# Reading an Antibody Interface: Mutations against a Ferredoxin-Type Domain

The target is a 2Fe-2S ferredoxin-type domain-containing protein from Cellvibrionaceae; the sequence may be one domain of it.

Target sequence: MPIDLCSVEIIDTQEKIELPINTNLTALEEMGIDAIPFSCRAGCCGSCAIEITQGIENLDPPNPEEKDFLACLGYQSDEYRLACQCNLFGSISLKKAV

The binder is an antibody Fv, a heavy variable domain paired with a light one.

Starting design, heavy and light: VH: QVQLQQSGADLVRPGASVKLSCTASGFPLTFYAMHWVKQRPEQGLEWIGRIFPLAGDTKYAPKFQDKATLTADTSSNTAYLQLSSLTSEDTAVYYCGRGDVFDSWGQGTTLTVSS VL: DIVMTQSQKLMSTSVGDRVSITCKASQIVNNALAWYQQKPGQSPKPLIYLASRRNTGVPDRFTGSGSGTDFTLTINNVQSDDLADYFCLQSYEDPYTFGAGTKLELK

Here is the predicted structure of the unmutated complex.
Amino acid sequence: MPIDLCSVEIIDTQEKIELPINTNLTALEEMGIDAIPFSCRAGCCGSCAIEITQGIENLDPPNPEEKDFLACLGYQSDEYRLACQCNLFGSISLKKAV
Amino acid sequence: QVQLQQSGADLVRPGASVKLSCTASGFPLTFYAMHWVKQRPEQGLEWIGRIFPLAGDTKYAPKFQDKATLTADTSSNTAYLQLSSLTSEDTAVYYCGRGDVFDSWGQGTTLTVSS
Amino acid sequence: DIVMTQSQKLMSTSVGDRVSITCKASQIVNNALAWYQQKPGQSPKPLIYLASRRNTGVPDRFTGSGSGTDFTLTINNVQSDDLADYFCLQSYEDPYTFGAGTKLELK
């Protein structure tokens, strides 16, 4: 079976990484990419907060718990996600949330 | 070829514990959340929980929180479901699934709990 | 918990027909909805994810539509191989929950 590959562009470092479809973005750490820090991986620490600059429709939608947590961190706009809660279904561009 | 191979059928007595396995081939287990599901004819499909094997983080459905323990061994590319204090209500087919959209399913493990 | 309701438990059809199977969520799940096919004695086979995207190898005659709470799996030009149970899954909010299924059989 062919593997569908999606491109993840990290604007901060200009890195482009290919990941299989349906992959959680924590796979970036397994690939040795350190642009996004992952601490808890359960969506409760905020270290993996990112801004999706292109392709947000290619991620599964945030659930209410993720939305509430991001709002508590001050990230209220829809383009902000917790990378550890994102599954990839097409190409995206992102940067670390500031 | 992506494949999830589950352990064979098991017959156990009430009160015992059992550990079911799900071995992945064709992909590294660390790239995906791995899910477990219980299927019974009258109750349908019930989500047990998921594990992220890279860090070992787990999440459980409330009704399974005191029943199930999810673990993974990344060196053997295998996820595990342990069920404790077995009763007849635990008689079911158990599936593992890859990723949040379950794009691959194991073949299922039939567990029978009987005196 | 989000309840996923498939109002039709059993549907009878003929080869060549068009069939629509519905799934309704008790709360908004956006597009975090998938469809599966299961035949007796087999594991589920993935059909649709994110409400409308086909899994690899799934024929074009299977289409998914809807968003929010109301979802439909449409099978065009039903083949004998399509006779199975069909169920939905919401993956929007923990715990993940499944529909009870719709059995498709020949008249």

Every structure and every binding outcome here is a computer prediction, not a laboratory result. Residues are numbered sequentially along each chain.

The site on the target is formed mostly by loops, with one helix at its edge. The heavy chain covers the N22 to N24 loop, the helix residues A27, E30 and M31, and R41. The light chain covers a proline-rich stretch around P61 to P64. Both chains reach F89, a hydrophobic residue near the middle. The site therefore mixes greasy patches, acidic residues (E30, D60) and a basic one (R41).

Each mutant below carries one mutation and is compared with the reference, the best design so far. Try to guess each outcome before reading the result.

## 1. Heavy A55N

Heavy A55 sits in CDR-H2. What happens when this small, nonpolar residue becomes a larger, polar asparagine?

Result: Predicted binding is essentially unchanged, and the reference is kept. A55 rests against target R41, whereas N55 makes no lasting contact with the target. The likely inference is that this small contact contributes little to the prediction.

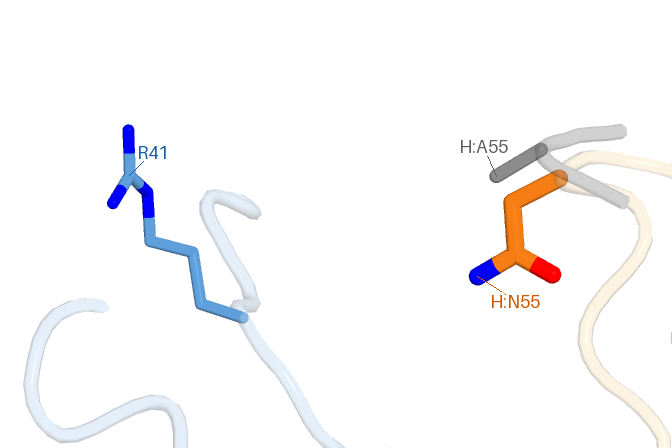
Close-up of heavy A55N with target R41; the old side chain is gray, the new one orange and the target's residue blue. Throughout, dashed lines are the polar contacts of just the one model drawn; the discussion ignores those that don't recur across predictions.

## 2. Light N30S

Light N30 lies in CDR-L1. What does a shorter polar side chain, serine, do here?

Result: The mutant ranks better than the reference and replaces it. N30 touches target P61, and S30 touches the same proline. With the listed contact the same before and after, the contacts don't explain the predicted gain.

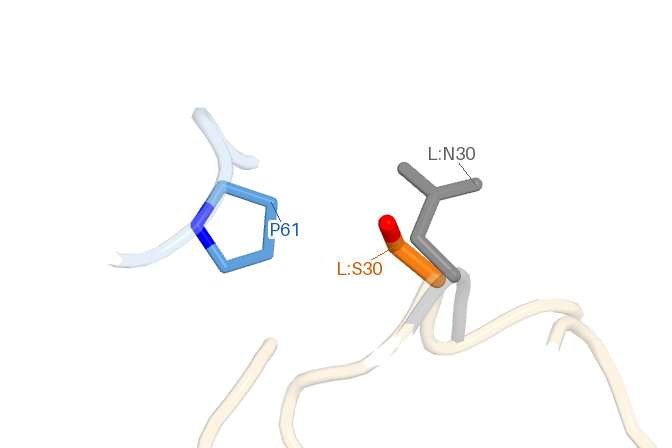
Close-up of light N30S with target P61.

## 3. Heavy L54F

Heavy L54 belongs to CDR-H2. How does the design respond when leucine gives way to a larger, aromatic phenylalanine?

Result: The two designs rank about level, so the reference stays. L54 lies against target E30 and R41; F54 keeps both neighbors and also reaches E29. The added contact is with an acidic residue, which probably offers a hydrophobic ring little.

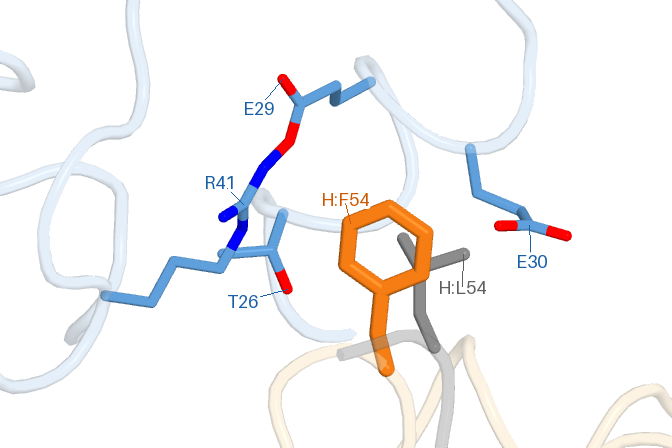
Close-up of heavy L54F with target T26, E29, E30 and R41.

## 4. Heavy D100S

Heavy D100 is in CDR-H3. What follows when its negative charge is removed and a small, neutral serine takes its place?

Result: The mutant outperforms the reference in silico and becomes the new one. D100 hydrogen-bonds to target N87 and rests against it, but it also places its negative charge near target D60, which is negative too. S100 keeps the hydrogen bond to N87, and its backbone gains one to N22. Relief of the repulsion between the two acids is a plausible reason for the gain.

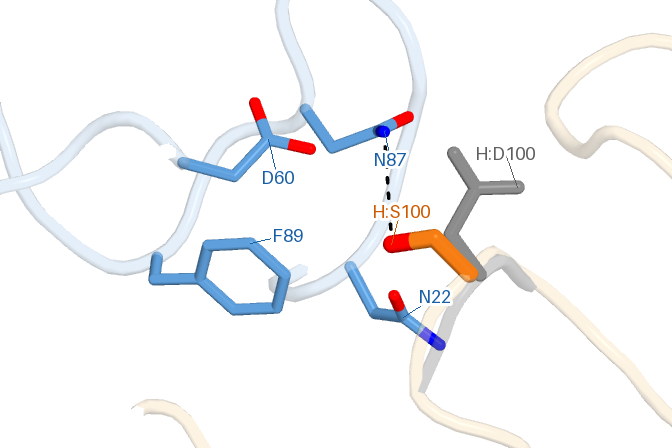
Close-up of heavy D100S with target N22, D60, N87 and F89.

## 5. Light Y49E

Light Y49 is a framework residue, outside the CDR loops. Can a negatively charged glutamate stand in for this aromatic tyrosine?

Result: Predicted binding is greatly reduced, and the reference holds. Y49 lies against target I21 and F89, both hydrophobic. For E49, the modelling gives no pose that can be trusted, so its contacts can't be read. A charged side chain is probably a poor match for these greasy neighbors.

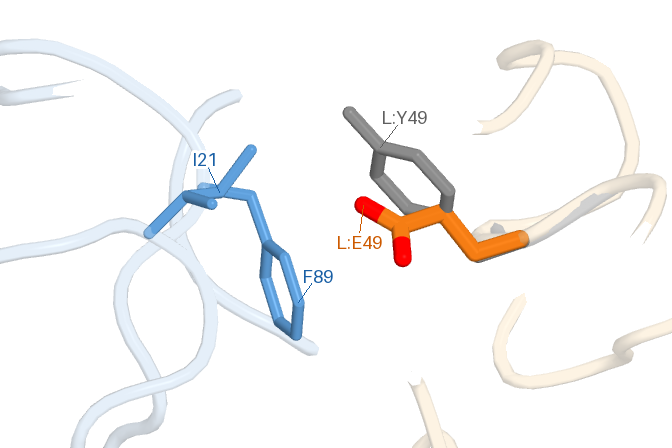
Close-up of light Y49E, with the mutant laid onto the earlier design's pose, and target I21 and F89.

## 6. Light E93S

Light E93 sits in CDR-L3. Does it matter if this long, acidic side chain becomes a short, neutral serine?

Result: The mutant ranks about the same, and the reference is retained. E93 touches target P64, a contact S93 doesn't keep. Nearby, light Y92 also loses its hydrogen bond to the backbone of target P62. Neither loss shows up in the ranking, and the contacts don't say why.

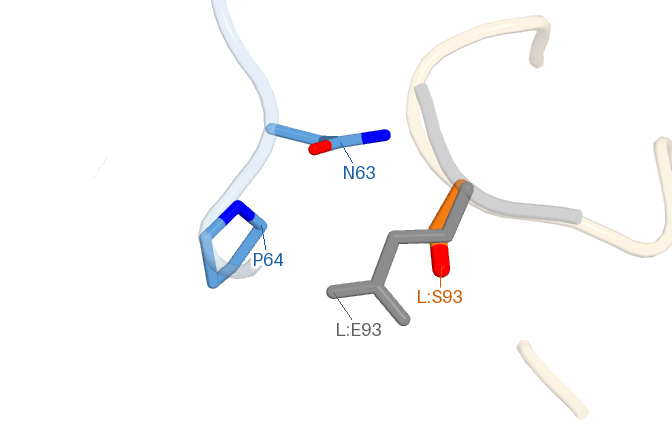
Close-up of light E93S with target N63 and P64.

## 7. Heavy S100H

Heavy position 100, in CDR-H3, holds serine in the current reference. What does a much bulkier histidine do there?

Result: The mutant ranks far worse, and S100 stays in the reference. H100 keeps the hydrogen bond to target N87 and the backbone one to N22, and it even adds contact with N87. Elsewhere, heavy T30 loses its hydrogen bond to target E30, and light Y92 loses the one to the backbone of P62. Since the local bonds survive, the larger ring itself may be what fits badly.

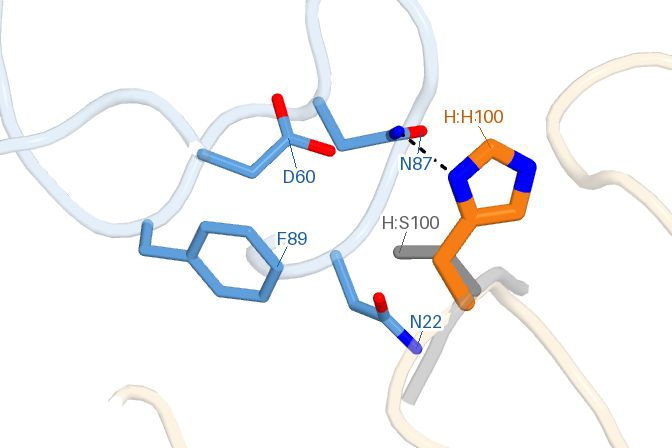
Close-up of heavy S100H with target N22, D60, N87 and F89.

## 8. Heavy G99M

Heavy G99 is the CDR-H3 residue just before S100. What happens when glycine, which has no side chain beyond a hydrogen, becomes a long methionine?

Result: A large predicted loss follows, and the reference is unchanged. G99 makes only marginal contact with target N22, so there is little direct interaction to lose. The model of M99 isn't reliable enough to show where the new side chain goes. The likeliest inference is one of size: this tight spot has little room for a long side chain.

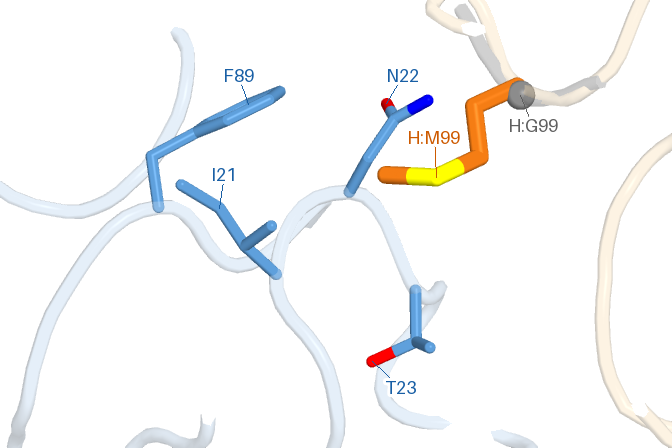
Close-up of heavy G99M, with the mutant laid onto the earlier design's pose, and target I21, N22, T23 and F89.

## 9. Light T56F

Light T56 lies in CDR-L2. What is the effect of trading a small, polar threonine for a large, hydrophobic phenylalanine?

Result: Predicted affinity is much the same, and the reference remains in place. T56 hydrogen-bonds to target D4; F56 gives that up and rests against target P2 instead. Heavy V2 also picks up a contact with target M1. A polar contact lost and hydrophobic ones gained may roughly cancel out.

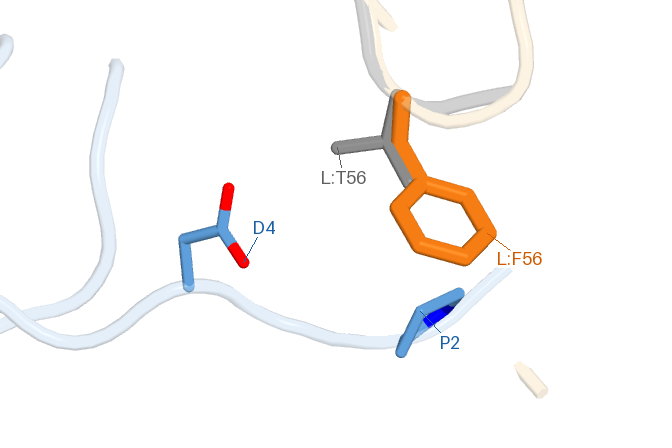
Close-up of light T56F with target P2 and D4.

## 10. Heavy F31L

Heavy F31 is in CDR-H1. Is a smaller, non-aromatic leucine a fair exchange for phenylalanine?

Result: The mutant ranks better and is carried forward as the reference. F31 touches target P20, T23, A27, E30 and M31, while L31 keeps only P20 and E30. In return, heavy Y32 gains contact with P20, and the backbone of heavy V101 gains a hydrogen bond to N22. It may be that the smaller side chain lets its neighbors settle more closely, but the contacts don't prove this.

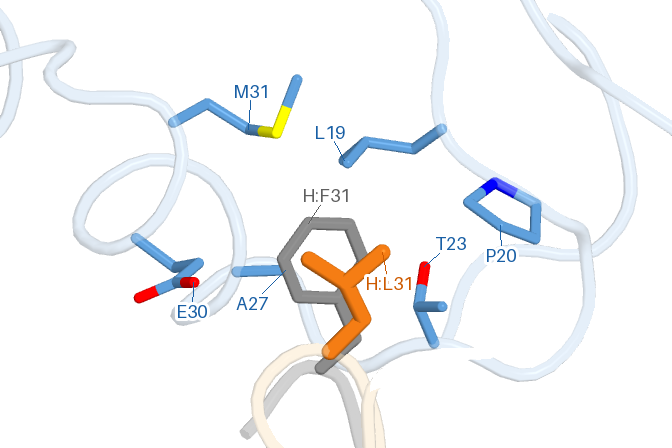
Close-up of heavy F31L with target L19, P20, T23, A27, E30 and M31.

## 11. Light R53P

Light R53 sits in CDR-L2. How does the design fare when this long, charged arginine becomes a compact proline?

Result: The mutant ranks far worse, leaving the reference as it is. The side chain of R53 hydrogen-bonds to the backbone of target E57 and F89, and also to N58. P53 keeps no lasting contact with the target, and heavy Y32 loses its contact with P20. Proline's side chain can't form hydrogen bonds, which probably accounts for much of the loss.

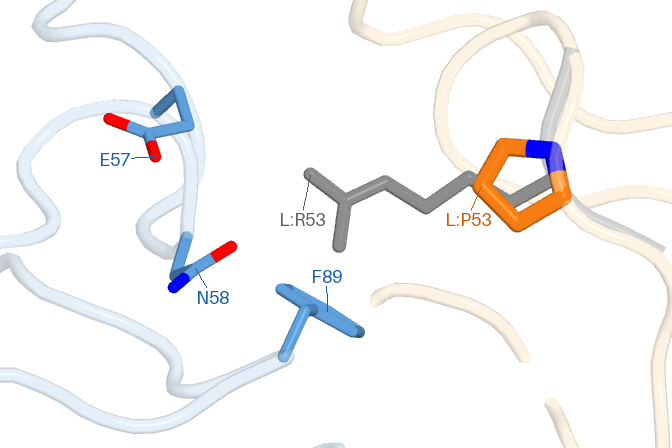
Close-up of light R53P with target E57, N58 and F89.

## 12. Heavy D103T

Heavy D103 lies toward the end of CDR-H3. What changes when the acid becomes a neutral threonine?

Result: Predicted binding is level with the reference, which is kept. D103 both touches target N22 and hydrogen-bonds to it; T103 only touches it. The backbone hydrogen bond from heavy R98 to N22 goes as well. On the other side, heavy S100 gains a hydrogen bond to N22, and light Y49 gains contact with target I21. These gains may offset the losses.

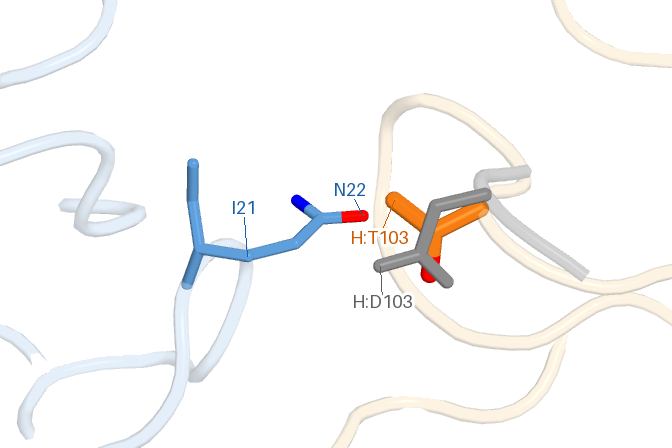
Close-up of heavy D103T with target I21 and N22.

## 13. Heavy F52Y

Heavy F52 is a CDR-H2 residue. Does adding a hydroxyl group to its ring, making it tyrosine, affect predicted binding?

Result: There is no real difference in rank, and the reference stays. Both F52 and Y52 rest against target N24, and no other contact changes. The two aromatic rings are similar in size, which probably makes them interchangeable here.

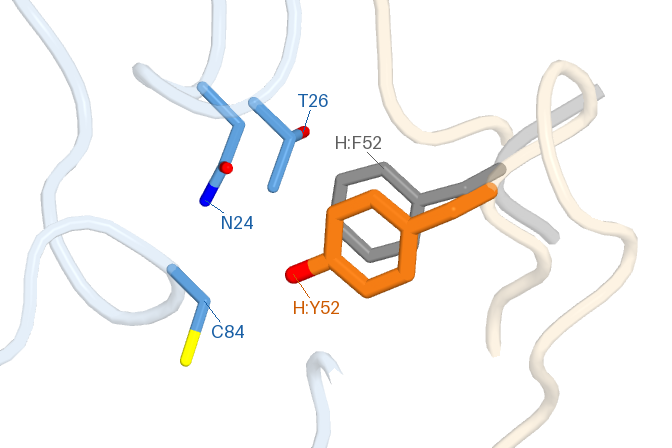
Close-up of heavy F52Y with target N24, T26 and C84.

## 14. Heavy R98M

Heavy R98 opens the contacting part of CDR-H3. What does an uncharged methionine do in place of arginine?

Result: The mutant ranks worse, and the reference is kept. The backbone of R98 hydrogen-bonds to target N22, whereas M98 has only a glancing contact with it. Heavy T30 loses contact with target E30, heavy V101 with N22, and light R53 its hydrogen bond to the backbone of F89. Heavy V2 and F27 gain contact with target I3, and heavy S100 a hydrogen bond to N22. The R98 bond can't be the whole story, because D103T loses it too without a predicted penalty.

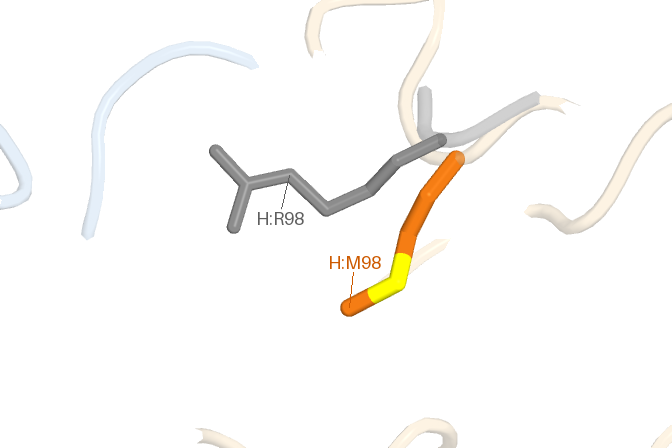
Close-up of heavy R98M, where no target residue is close enough to be drawn.

## 15. Heavy L54K

Heavy L54, in CDR-H2, is tested with another side chain. What if it becomes a positively charged lysine?

Result: The mutant neither gains nor loses noticeably in predicted affinity, so L54 remains in the reference. L54 rests against target E30, while K54 forms a salt bridge with it. Opposite charges make this pairing sensible, yet it appears to be worth no more here than the leucine contact it replaces.

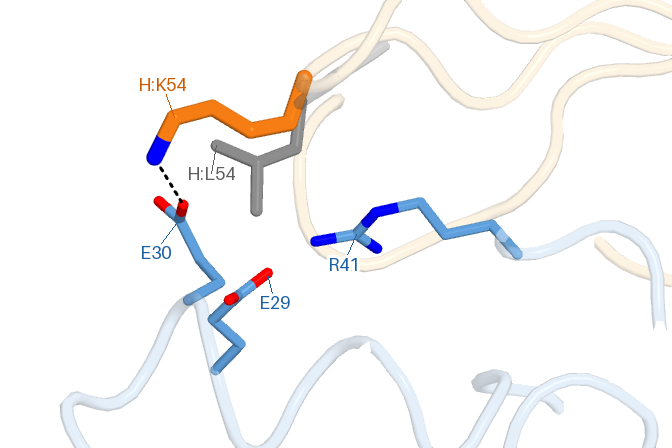
Close-up of heavy L54K with target E29, E30 and R41.

## 16. Heavy D57R

Heavy D57 is also in CDR-H2. What happens when its negative charge is turned into arginine's positive one?

Result: The mutant underperforms the reference in silico by a wide margin and is dropped. D57 lies against target R41, where opposite charges meet. The pose of R57 is too uncertain to interpret, but two positive charges facing each other would probably repel.

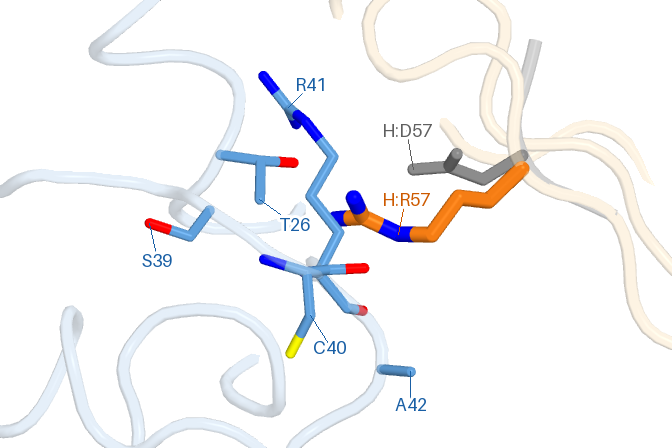
Close-up of heavy D57R, with the mutant laid onto the earlier design's pose, and target T26, S39, C40, R41 and A42.

## 17. Heavy V101Q

Heavy V101 sits in the middle of CDR-H3. Can a longer, polar glutamine replace this hydrophobic valine?

Result: Predicted affinity is lower, and V101 is kept. Both residues touch target N22 and F89, and both make the backbone hydrogen bond to N22. Elsewhere, light Y49 gains contact with I21 and heavy A55 loses R41. With the local contacts preserved, the likely cause is polarity: glutamine suits hydrophobic F89 less well than valine.

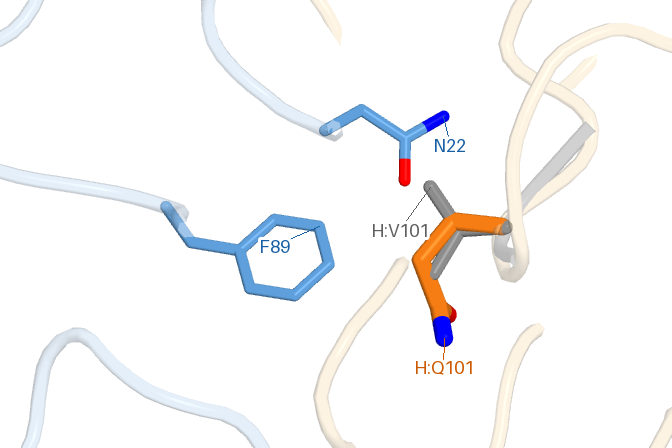
Close-up of heavy V101Q with target N22 and F89.

## 18. Heavy F102Y

Heavy F102 is V101's neighbor in CDR-H3. What does one added hydroxyl group do at this position?

Result: The mutant ranks worse than the reference, which stands. Neither F102 nor Y102 has more than a slight contact with target N22. Farther away, heavy L31 loses contact with target E30, heavy D57 with R41, and light Y92 with P62, while heavy S100 gains a hydrogen bond to N22. The contacts at position 102 don't explain the loss.

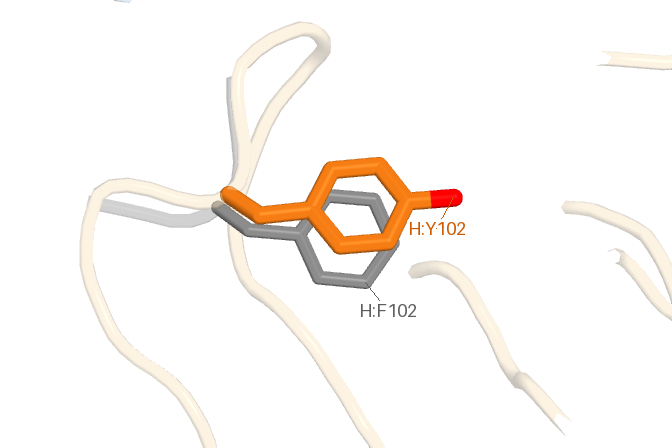
Close-up of heavy F102Y, where no target residue is close enough to be drawn.

## The final design

The overall best design combines light N30S, heavy D100S and heavy F31L, and it ranks far better than the starting design.

Final design, heavy and light: VH: QVQLQQSGADLVRPGASVKLSCTASGFPLTLYAMHWVKQRPEQGLEWIGRIFPLAGDTKYAPKFQDKATLTADTSSNTAYLQLSSLTSEDTAVYYCGRGSVFDSWGQGTTLTVSS VL: DIVMTQSQKLMSTSVGDRVSITCKASQIVSNALAWYQQKPGQSPKPLIYLASRRNTGVPDRFTGSGSGTDFTLTINNVQSDDLADYFCLQSYEDPYTFGAGTKLELK

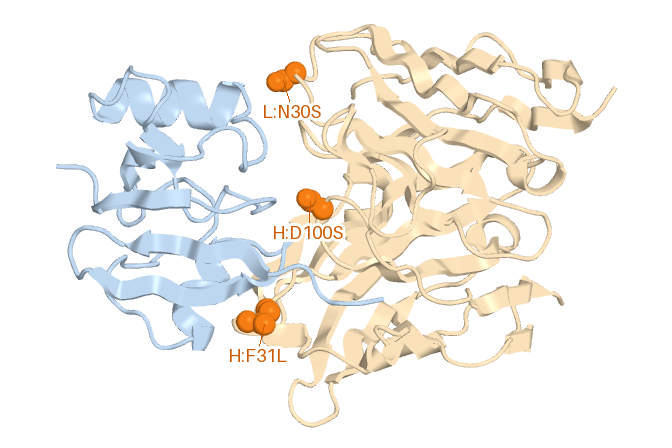
The whole final complex, with the target pale blue, the binder pale orange and the side chains that differ from the start shown as orange spheres.

## What this target wants from a binder

The predictions favor a compact, largely uncharged tip on CDR-H3, set against target N22, N87 and F89. Heavy position 100 does best with small, neutral serine: aspartate ranks lower near D60, and bulky histidine far lower. Position 99 favors glycine over methionine, and position 101 favors hydrophobic valine over glutamine. Phenylalanine is preferred to tyrosine at 102 and arginine to methionine at 98, though the contacts explain neither preference fully. Position 103 accepts aspartate or threonine.

Around the helix and R41, charge matters at one position more than at others. Heavy position 57 favors an acid facing R41, and a basic residue there is best avoided. Position 31 favors leucine over the larger phenylalanine. Position 54 tolerates leucine, phenylalanine or lysine, position 52 either aromatic ring, and position 55 alanine or asparagine, so these are places where changes seem to cost little.

On the light chain, two residues stand out. Position 53 needs a side chain that can hydrogen-bond to the E57 to N58 stretch and the backbone of F89, as arginine does and proline can't. Position 49 favors aromatic tyrosine beside I21 and F89, not a charged glutamate. Serine is preferred to asparagine at position 30, for reasons the contacts leave open, while positions 56 and 93 tolerate the changes tried.

Two habits of reading carry over to other targets. A longer list of contacts doesn't guarantee a better rank: leucine at heavy 31 touches less than phenylalanine and is still predicted to bind better. And a residue with little direct contact, such as heavy G99, can still matter a great deal.